# Mutations in a minibinder against a YqcC-like protein

Our target was the YqcC-like domain-containing protein from Morganellaceae.

Target sequence: MTSAHPVLAKLKLIEDEMKKIELWQIESPSEASFQSTQPFCIDTMQAHEWLQWVLIPRLTSVIDSGMPLPTPFAISPYYEETYKDDETRDYTDLLNHLRELDAFFG

Starting binder sequence: SFPTKKFLFRVLLKIAKKKFGEGEIGEKIDETLKKLDKVENEEELEKFEDDFSSLALVIVRKYPDVFEASLNTNFQYAFVYRMAQRRQ

Structure prediction before any mutation:
Amino acid sequence: MTSAHPVLAKLKLIEDEMKKIELWQIESPSEASFQSTQPFCIDTMQAHEWLQWVLIPRLTSVIDSGMPLPTPFAISPYYEETYKDDETRDYTDLLNHLRELDAFFG
Amino acid sequence: SFPTKKFLFRVLLKIAKKKFGEGEIGEKIDETLKKLDKVENEEELEKFEDDFSSLALVIVRKYPDVFEASLNTNFQYAFVYRMAQRRQ
Repeated sequence: MTSAHPVLAKLKLIEDEMKKIELWQIESPSEASFQSTQPFCIDTMQAHEWLQWVLIPRLTSVIDSGMPLPTPFAISPYYEETYKDDETRDYTDLLNHLRELDAFFG
Repeated sequence: SFPTKKFLFRVLLKIAKKKFGEGEIGEKIDETLKKLDKVENEEELEKFEDDFSSLALVIVRKYPDVFEASLNTNFQYAFVYRMAQRRQ
């Protein structure tokens, strides 16, 4: 489950960037947070939590099981809107990685 | 909440523009984004949801295979599919 698959390699770059800008968490959100049926768990998770605890594991599982990637699909507009006026961190590299990830989804 | 719902609709419309936004559908998405920008409260948002549902129906009917394949794995498209069903 490694850099041989280009999407898995991109997910690792996203993880490394999230660690660098201090968004990567050690402890998962509550079990109730995962019960959301709203896009992005927008009612129960912050955007970086959904990325770390839902999207990355889901895509990794899809790839590991040989299932097709979701197409068409995109997440970068969510992160662009979330962070566009947020000056607490430098999101430039994270957003670039997310836009590149979107390109794999058709 | 109203700000969260408006934000979600804006995000979903931008995703739809990126993935389905060619031709007539793209024009309808742009019109719907303009209407959303004018929504200022929950009551107006509820009326806007009719506009979003109408657009969702157009998209789902044009790309049925995409939405059927995504129902269990893509909550953004499941949301759009459910909104389209409100118009049927």

All structures and outcomes here were computed with a structural model, so they are plausible predictions that no measurement has verified.

1. The thing to know about N74L is that it weakened the predicted interaction. In a binder loop, Asn74 had rested against target Phe73. Leucine found no lasting partner, the binder shifted, and its Phe75 and Tyr77 let go of target Thr37 and Pro72. Asparagine may have supported the loop's shape. The starting design remained the incumbent, our best so far.

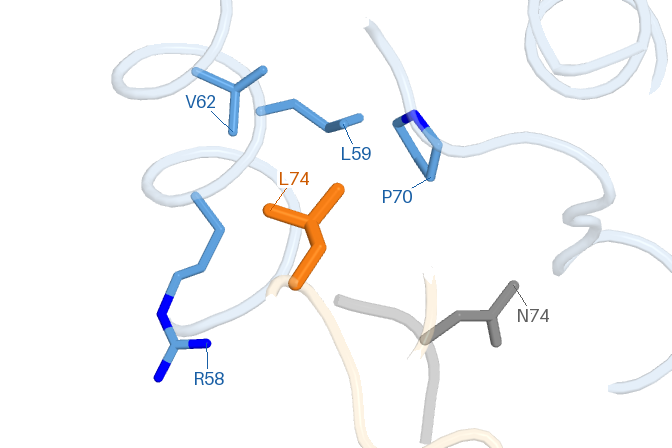
N74L near target Arg58, Leu59, Val62 and Pro70, with the old binder laid onto the new pose, the old side chain gray, the new one orange and target residues blue. These views use one predicted model apiece and draw its polar contacts as dashes; some don't hold up in repeat predictions, and the text doesn't count them.

2. We evaluated L8V, which hurt modelled binding. On the binder's first helix, valine still reached target Pro39 and Ile42, as leucine had, but binder Phe75 lost target Thr37. Perhaps the shorter side chain seated the helix less well.

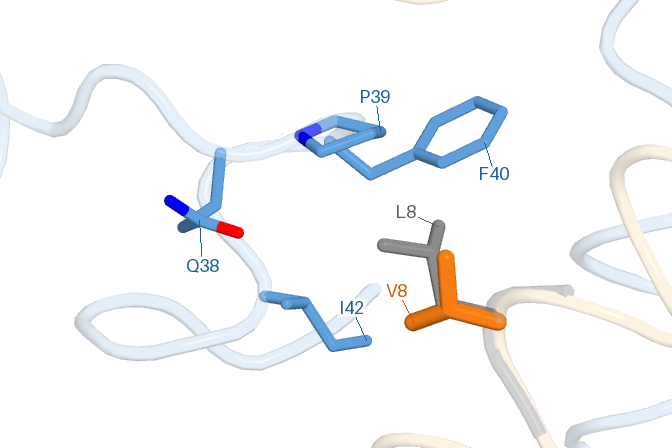
L8V beside target Gln38, Pro39, Phe40 and Ile42.

3. With V66L, predicted binding appeared unaffected. Both valine and leucine, on the binder's fourth helix, touched target Pro72. The extra hydrophobic bulk found no new partner, and the incumbent stayed.

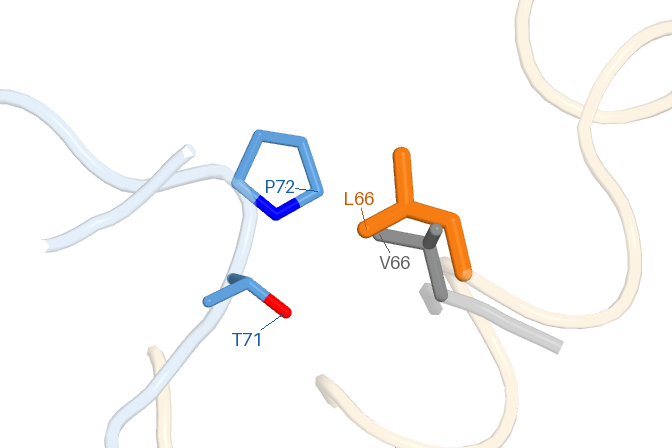
V66L beside target Thr71 and Pro72.

4. There was reason to expect that F75L with Y77H made binding weaker. On the binder's fifth helix, Phe75 had touched target Thr37, while Tyr77 had lain against target Pro72 and hydrogen-bonded to its backbone. Neither replacement held a steady contact, and binder Phe7 lost target Thr82. Either mutation could have been responsible.

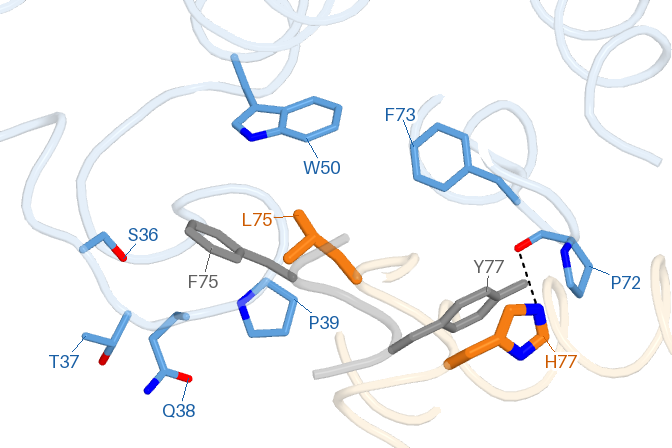
F75L and Y77H with target residues including Thr37, Pro39, Pro72 and Phe73.

5. The point about V66N is that it left the predicted interaction much as it was. Asparagine met target Pro72 just as valine had. Since leucine and a polar amide both served without advantage, this binder position seemed tolerant, and valine stayed.

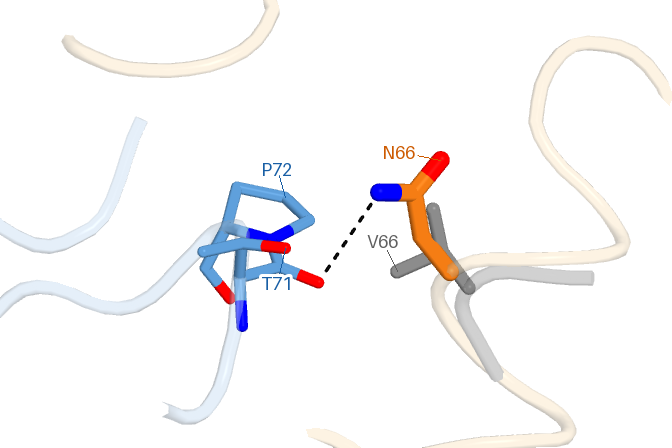
V66N next to target Thr71 and Pro72.

6. Binding was computed for V11R, which hurt it badly. Val11, on the binder's first helix, had nestled among target Phe40, Tyr78 and Glu81, and the mutant could not be placed reliably on the target. A long, charged side chain probably could not fit this largely aromatic site, even with a glutamate nearby.

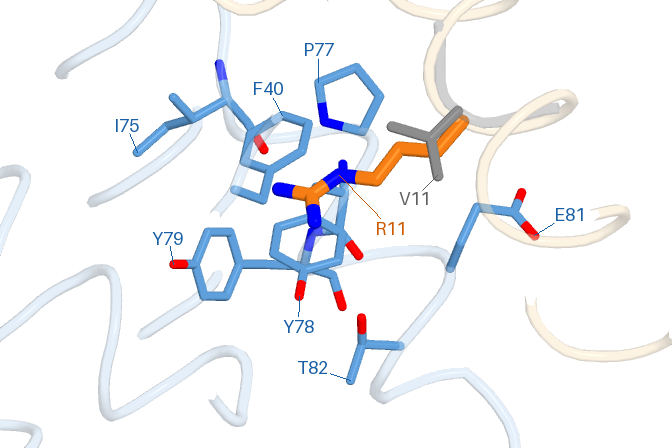
V11R laid onto the earlier design's pose, among target residues including Phe40, Tyr78 and Glu81.

7. In the presence of F75Y, modelled binding appeared unchanged. Either ring leaned on target Thr37, and the added hydroxyl gained no hydrogen bond to the target. The binder kept Phe75.

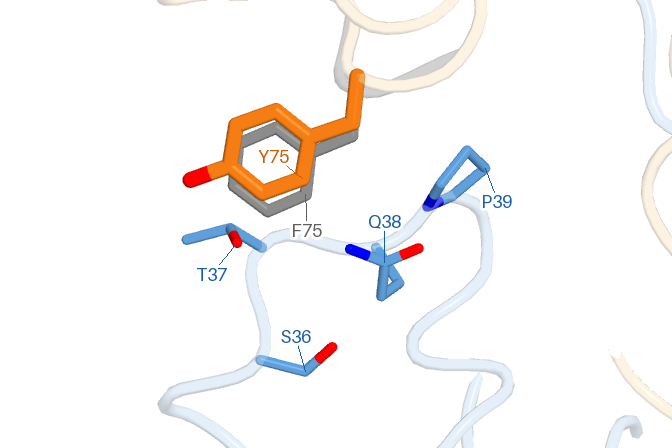
F75Y beside target Ser36, Thr37, Gln38 and Pro39.

8. We had reason to expect that F7N made binding far weaker. Phe7, on the binder's first helix, had spanned target Ile42, Tyr78, Glu81 and Thr82. With asparagine, no dependable binding arrangement emerged, suggesting that a small polar group could not replace the ring's broad hydrophobic surface.

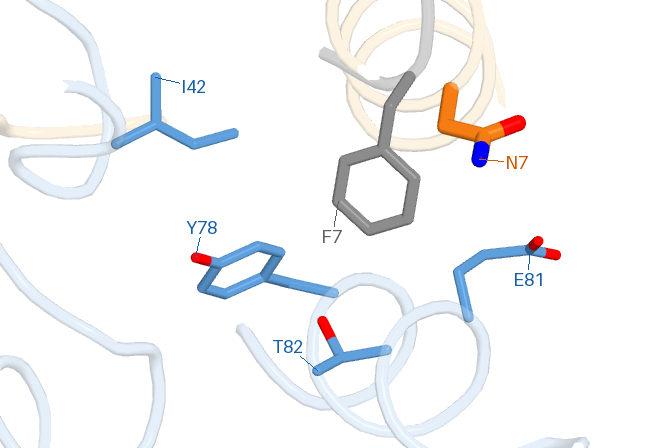
F7N with target Ile42, Tyr78, Glu81 and Thr82.

9. What mattered about K19Y was that it weakened the predicted interaction. Lys19, on the binder's first helix, had lain along target Pro72, Phe73 and Ala74, hydrogen-bonding to the backbones of Phe73 and Gly106. Tyrosine kept the packing but lost the Gly106 bond. Binder Arg10 gained a salt bridge to target Glu81, yet binder Lys14, Lys18 and Phe20 all gave up contacts, so the ring may have disturbed its neighbors.

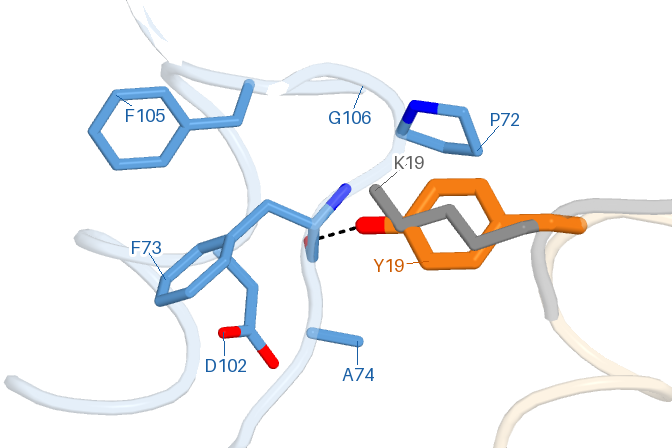
K19Y with target residues including Pro72, Phe73, Ala74 and Gly106.

10. We evaluated F20Y with Y77K, which greatly hurt predicted binding. On the binder's first helix, Tyr20 preserved phenylalanine's contact with target Pro72, but binder Lys77 lost both the packing and the backbone bond there. The binder moved, and its Val11 parted from target Phe40. That pointed toward Y77K, although no mutant isolated it.

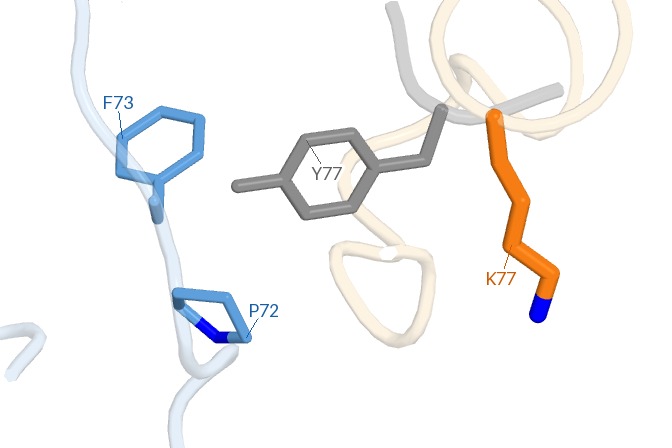
Y77K near target Pro72 and Phe73.

11. With A16L, predicted binding appeared enhanced, and this mutant became the incumbent. Neither alanine nor leucine at this first-helix position touched the target steadily, so direct contacts did not explain the gain. Leucine might have improved packing within the binder.

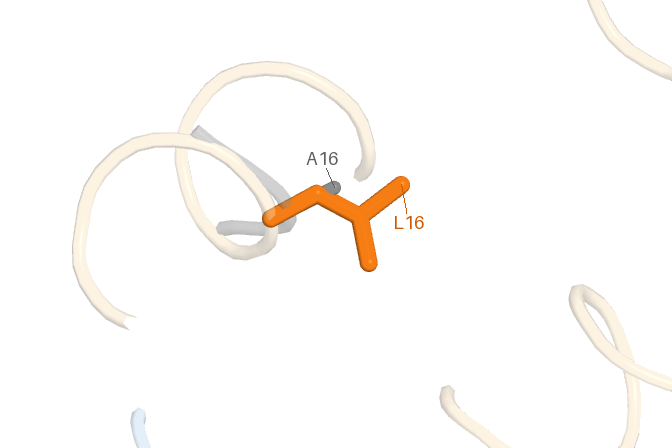
A16L, with no target residue close enough to be drawn.

12. Y77F could be expected to make binding neither stronger nor weaker. Phenylalanine stayed against target Pro72 but lacked the hydroxyl to bond with its backbone. Binder Asn74 and Gln76 gained hydrogen bonds to the backbones of target Pro72 and Ala74, perhaps compensating. Given the histidine and lysine mutants, a large, uncharged ring seemed more important than the hydroxyl. Tyr77 stayed.

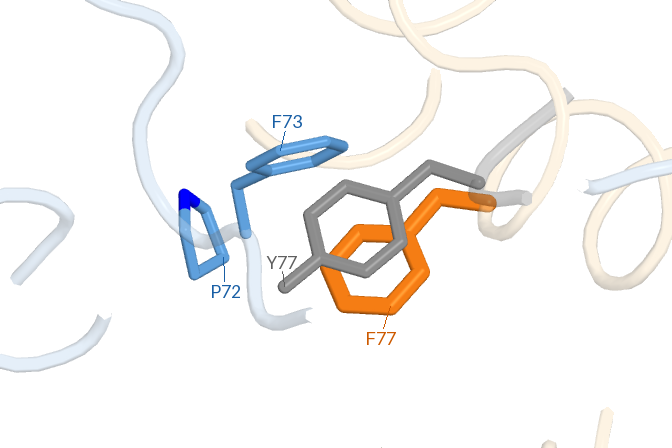
Y77F beside target Pro72 and Phe73.

13. The thing to know about K19L with F75R is that the pair strengthened the predicted interaction. Binder Leu19 gave up lysine's hydrogen bonds but still covered target Pro72, Phe73 and Ala74, a nonpolar stretch that plausibly suited it. Binder Arg75 bonded to the backbone of target Ser36 and met Thr37, whereas the incumbent's phenylalanine had only grazed that loop. Binder Lys18 traded polar bonds for contact with target Ala74 and Pro77. Both mutations joined the incumbent, with the credit unresolved.

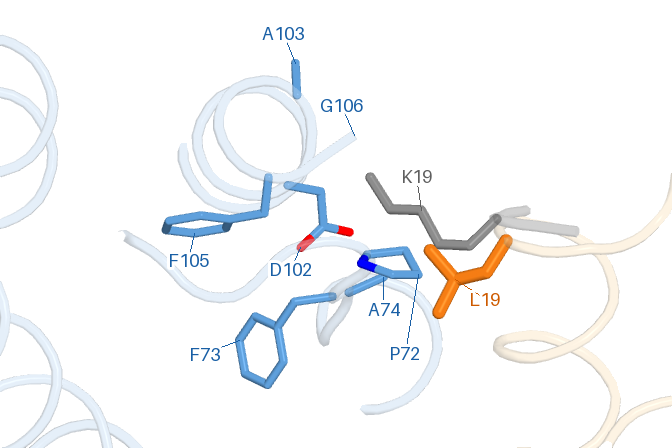
K19L with target residues including Pro72, Phe73, Ala74 and Asp102.

14. Binding was modelled for T4W, which neither helped nor hurt. Thr4, early in the binder's first helix, had touched target Ile42, and tryptophan also reached Gln38 and Asp43. Those polar target residues may have offered the ring little, and threonine stayed.

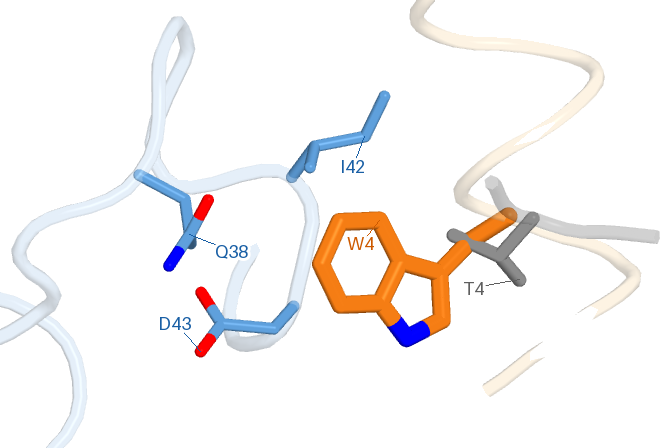
T4W beside target Gln38, Ile42 and Asp43.

15. In the presence of I15V and Q76H, predicted binding appeared diminished. On the binder's first helix, valine kept target Pro77 but lost isoleucine's reach to Phe40. On the fifth, histidine kept glutamine's contacts with target Pro39 and Phe40, adding Trp50, Phe73 and a bond to the Phe40 backbone. Binder Arg75, however, lost target Thr37. The losses may have outweighed the gains, but we could not separate the mutations' effects.

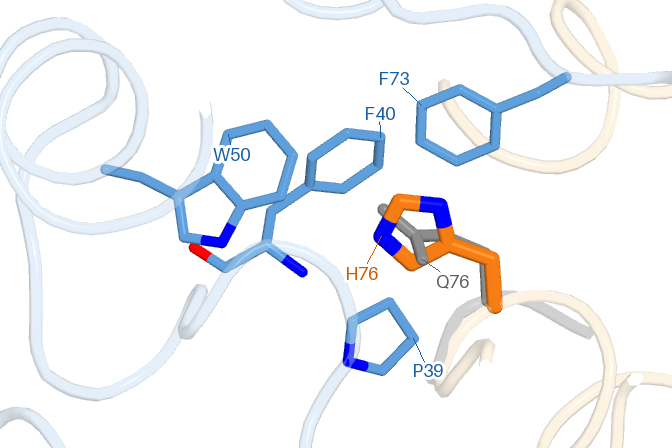
Q76H among target Pro39, Phe40, Trp50 and Phe73.

16. There was reason to expect that L19Y with R75K made binding weaker. Binder Tyr19 kept leucine's partners and added backbone bonds to target Phe73 and Asp102, but binder Lys18 lost its packing while regaining a salt bridge to Asp102. Binder Lys75 held target Ser36 and lost Thr37. This echoed K19Y, although either mutation could have contributed.

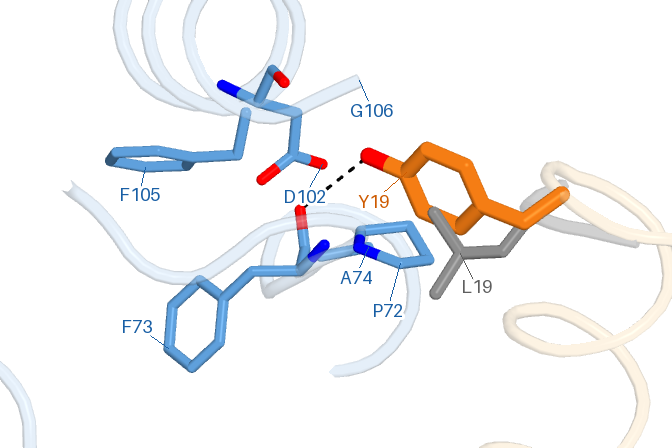
L19Y with target residues including Pro72, Phe73, Asp102 and Gly106.

17. The point about S70N is that it strengthened the modelled interaction, giving us a new incumbent. Serine, on the binder's fourth helix, had made no lasting target contact, and asparagine only brushed target Pro70 and Thr71. So light a touch did not clearly explain the gain.

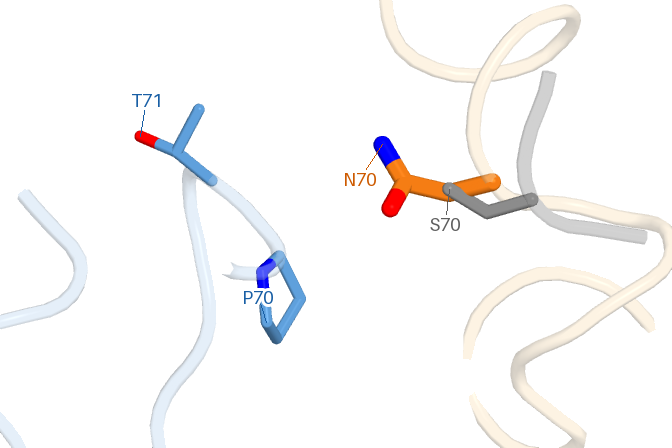
S70N near target Pro70 and Thr71.

18. We evaluated R75M, which neither helped nor hurt predicted binding. Methionine lost arginine's bond to the backbone of target Ser36 but still lay along Thr37 and Gln38. Either that bond mattered little or gains elsewhere offset it, such as a salt bridge from binder Arg10 to target Glu81. Arginine stayed.

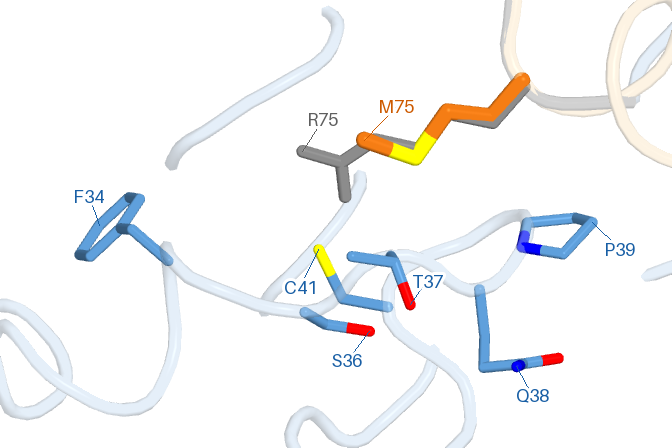
R75M with target residues including Ser36, Thr37 and Gln38.

19. With I15L, computed binding appeared unaffected. Leucine kept target Pro77 and exchanged Phe40 for Ala74, while binder Gln76 gained a bond to the Phe40 backbone. A hydrophobic side chain of equal size apparently just redistributed the contacts, and the incumbent stood.

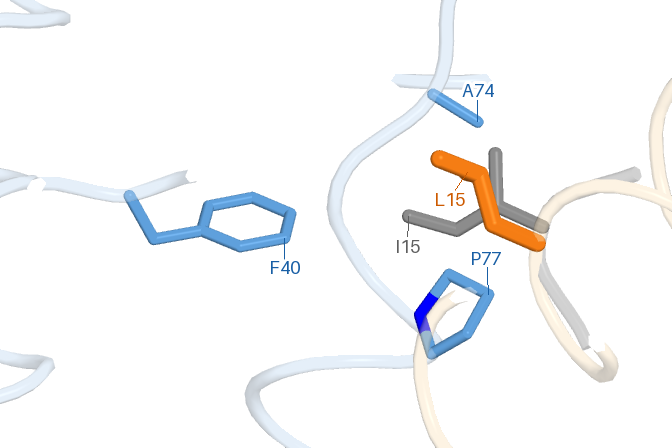
I15L beside target Phe40, Ala74 and Pro77.

The best design overall carried A16L, K19L, S70N and F75R. It was predicted to bind far better than the start, with a confidently modelled interface.

Final binder sequence: SFPTKKFLFRVLLKILKKLFGEGEIGEKIDETLKKLDKVENEEELEKFEDDFSSLALVIVRKYPDVFEANLNTNRQYAFVYRMAQRRQ

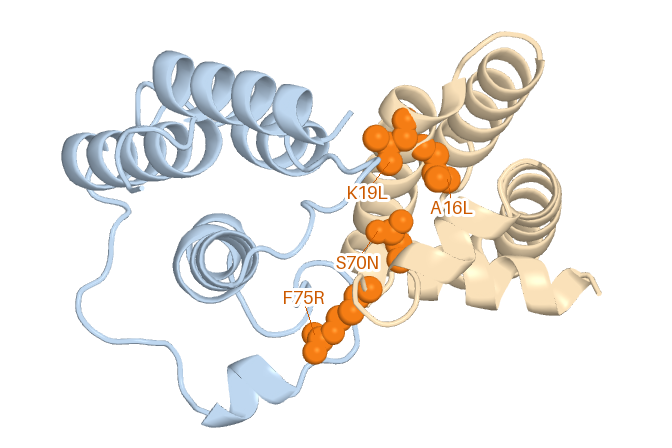
The whole final complex, with the target pale blue, the binder pale orange and side chains that differ from the start as orange spheres.

So what did this target want? The predictions favored a hydrophobic face on the binder's first helix: an aromatic ring at 7 against target Ile42 and Tyr78, leucine at 8 against Pro39, compact valine at 11 against Phe40 and Tyr78, and isoleucine or leucine at 15 against Pro77. Alongside them, binder Lys14 formed a salt bridge with target Glu81.

Around target Pro72 and Phe73, the predictions favored binder Asn74, tyrosine or phenylalanine at 77, and Leu19, which arrived together with Arg75. Methionine served about as well at 75. Binder Leu16 and Asn70 helped with little or no direct contact, while positions 4 and 66 tolerated the changes tried. The predictions argued most strongly against a small polar residue at 7, a long charged one at 11, and the pairing of F20Y with Y77K, and they also disfavored tyrosine at 19.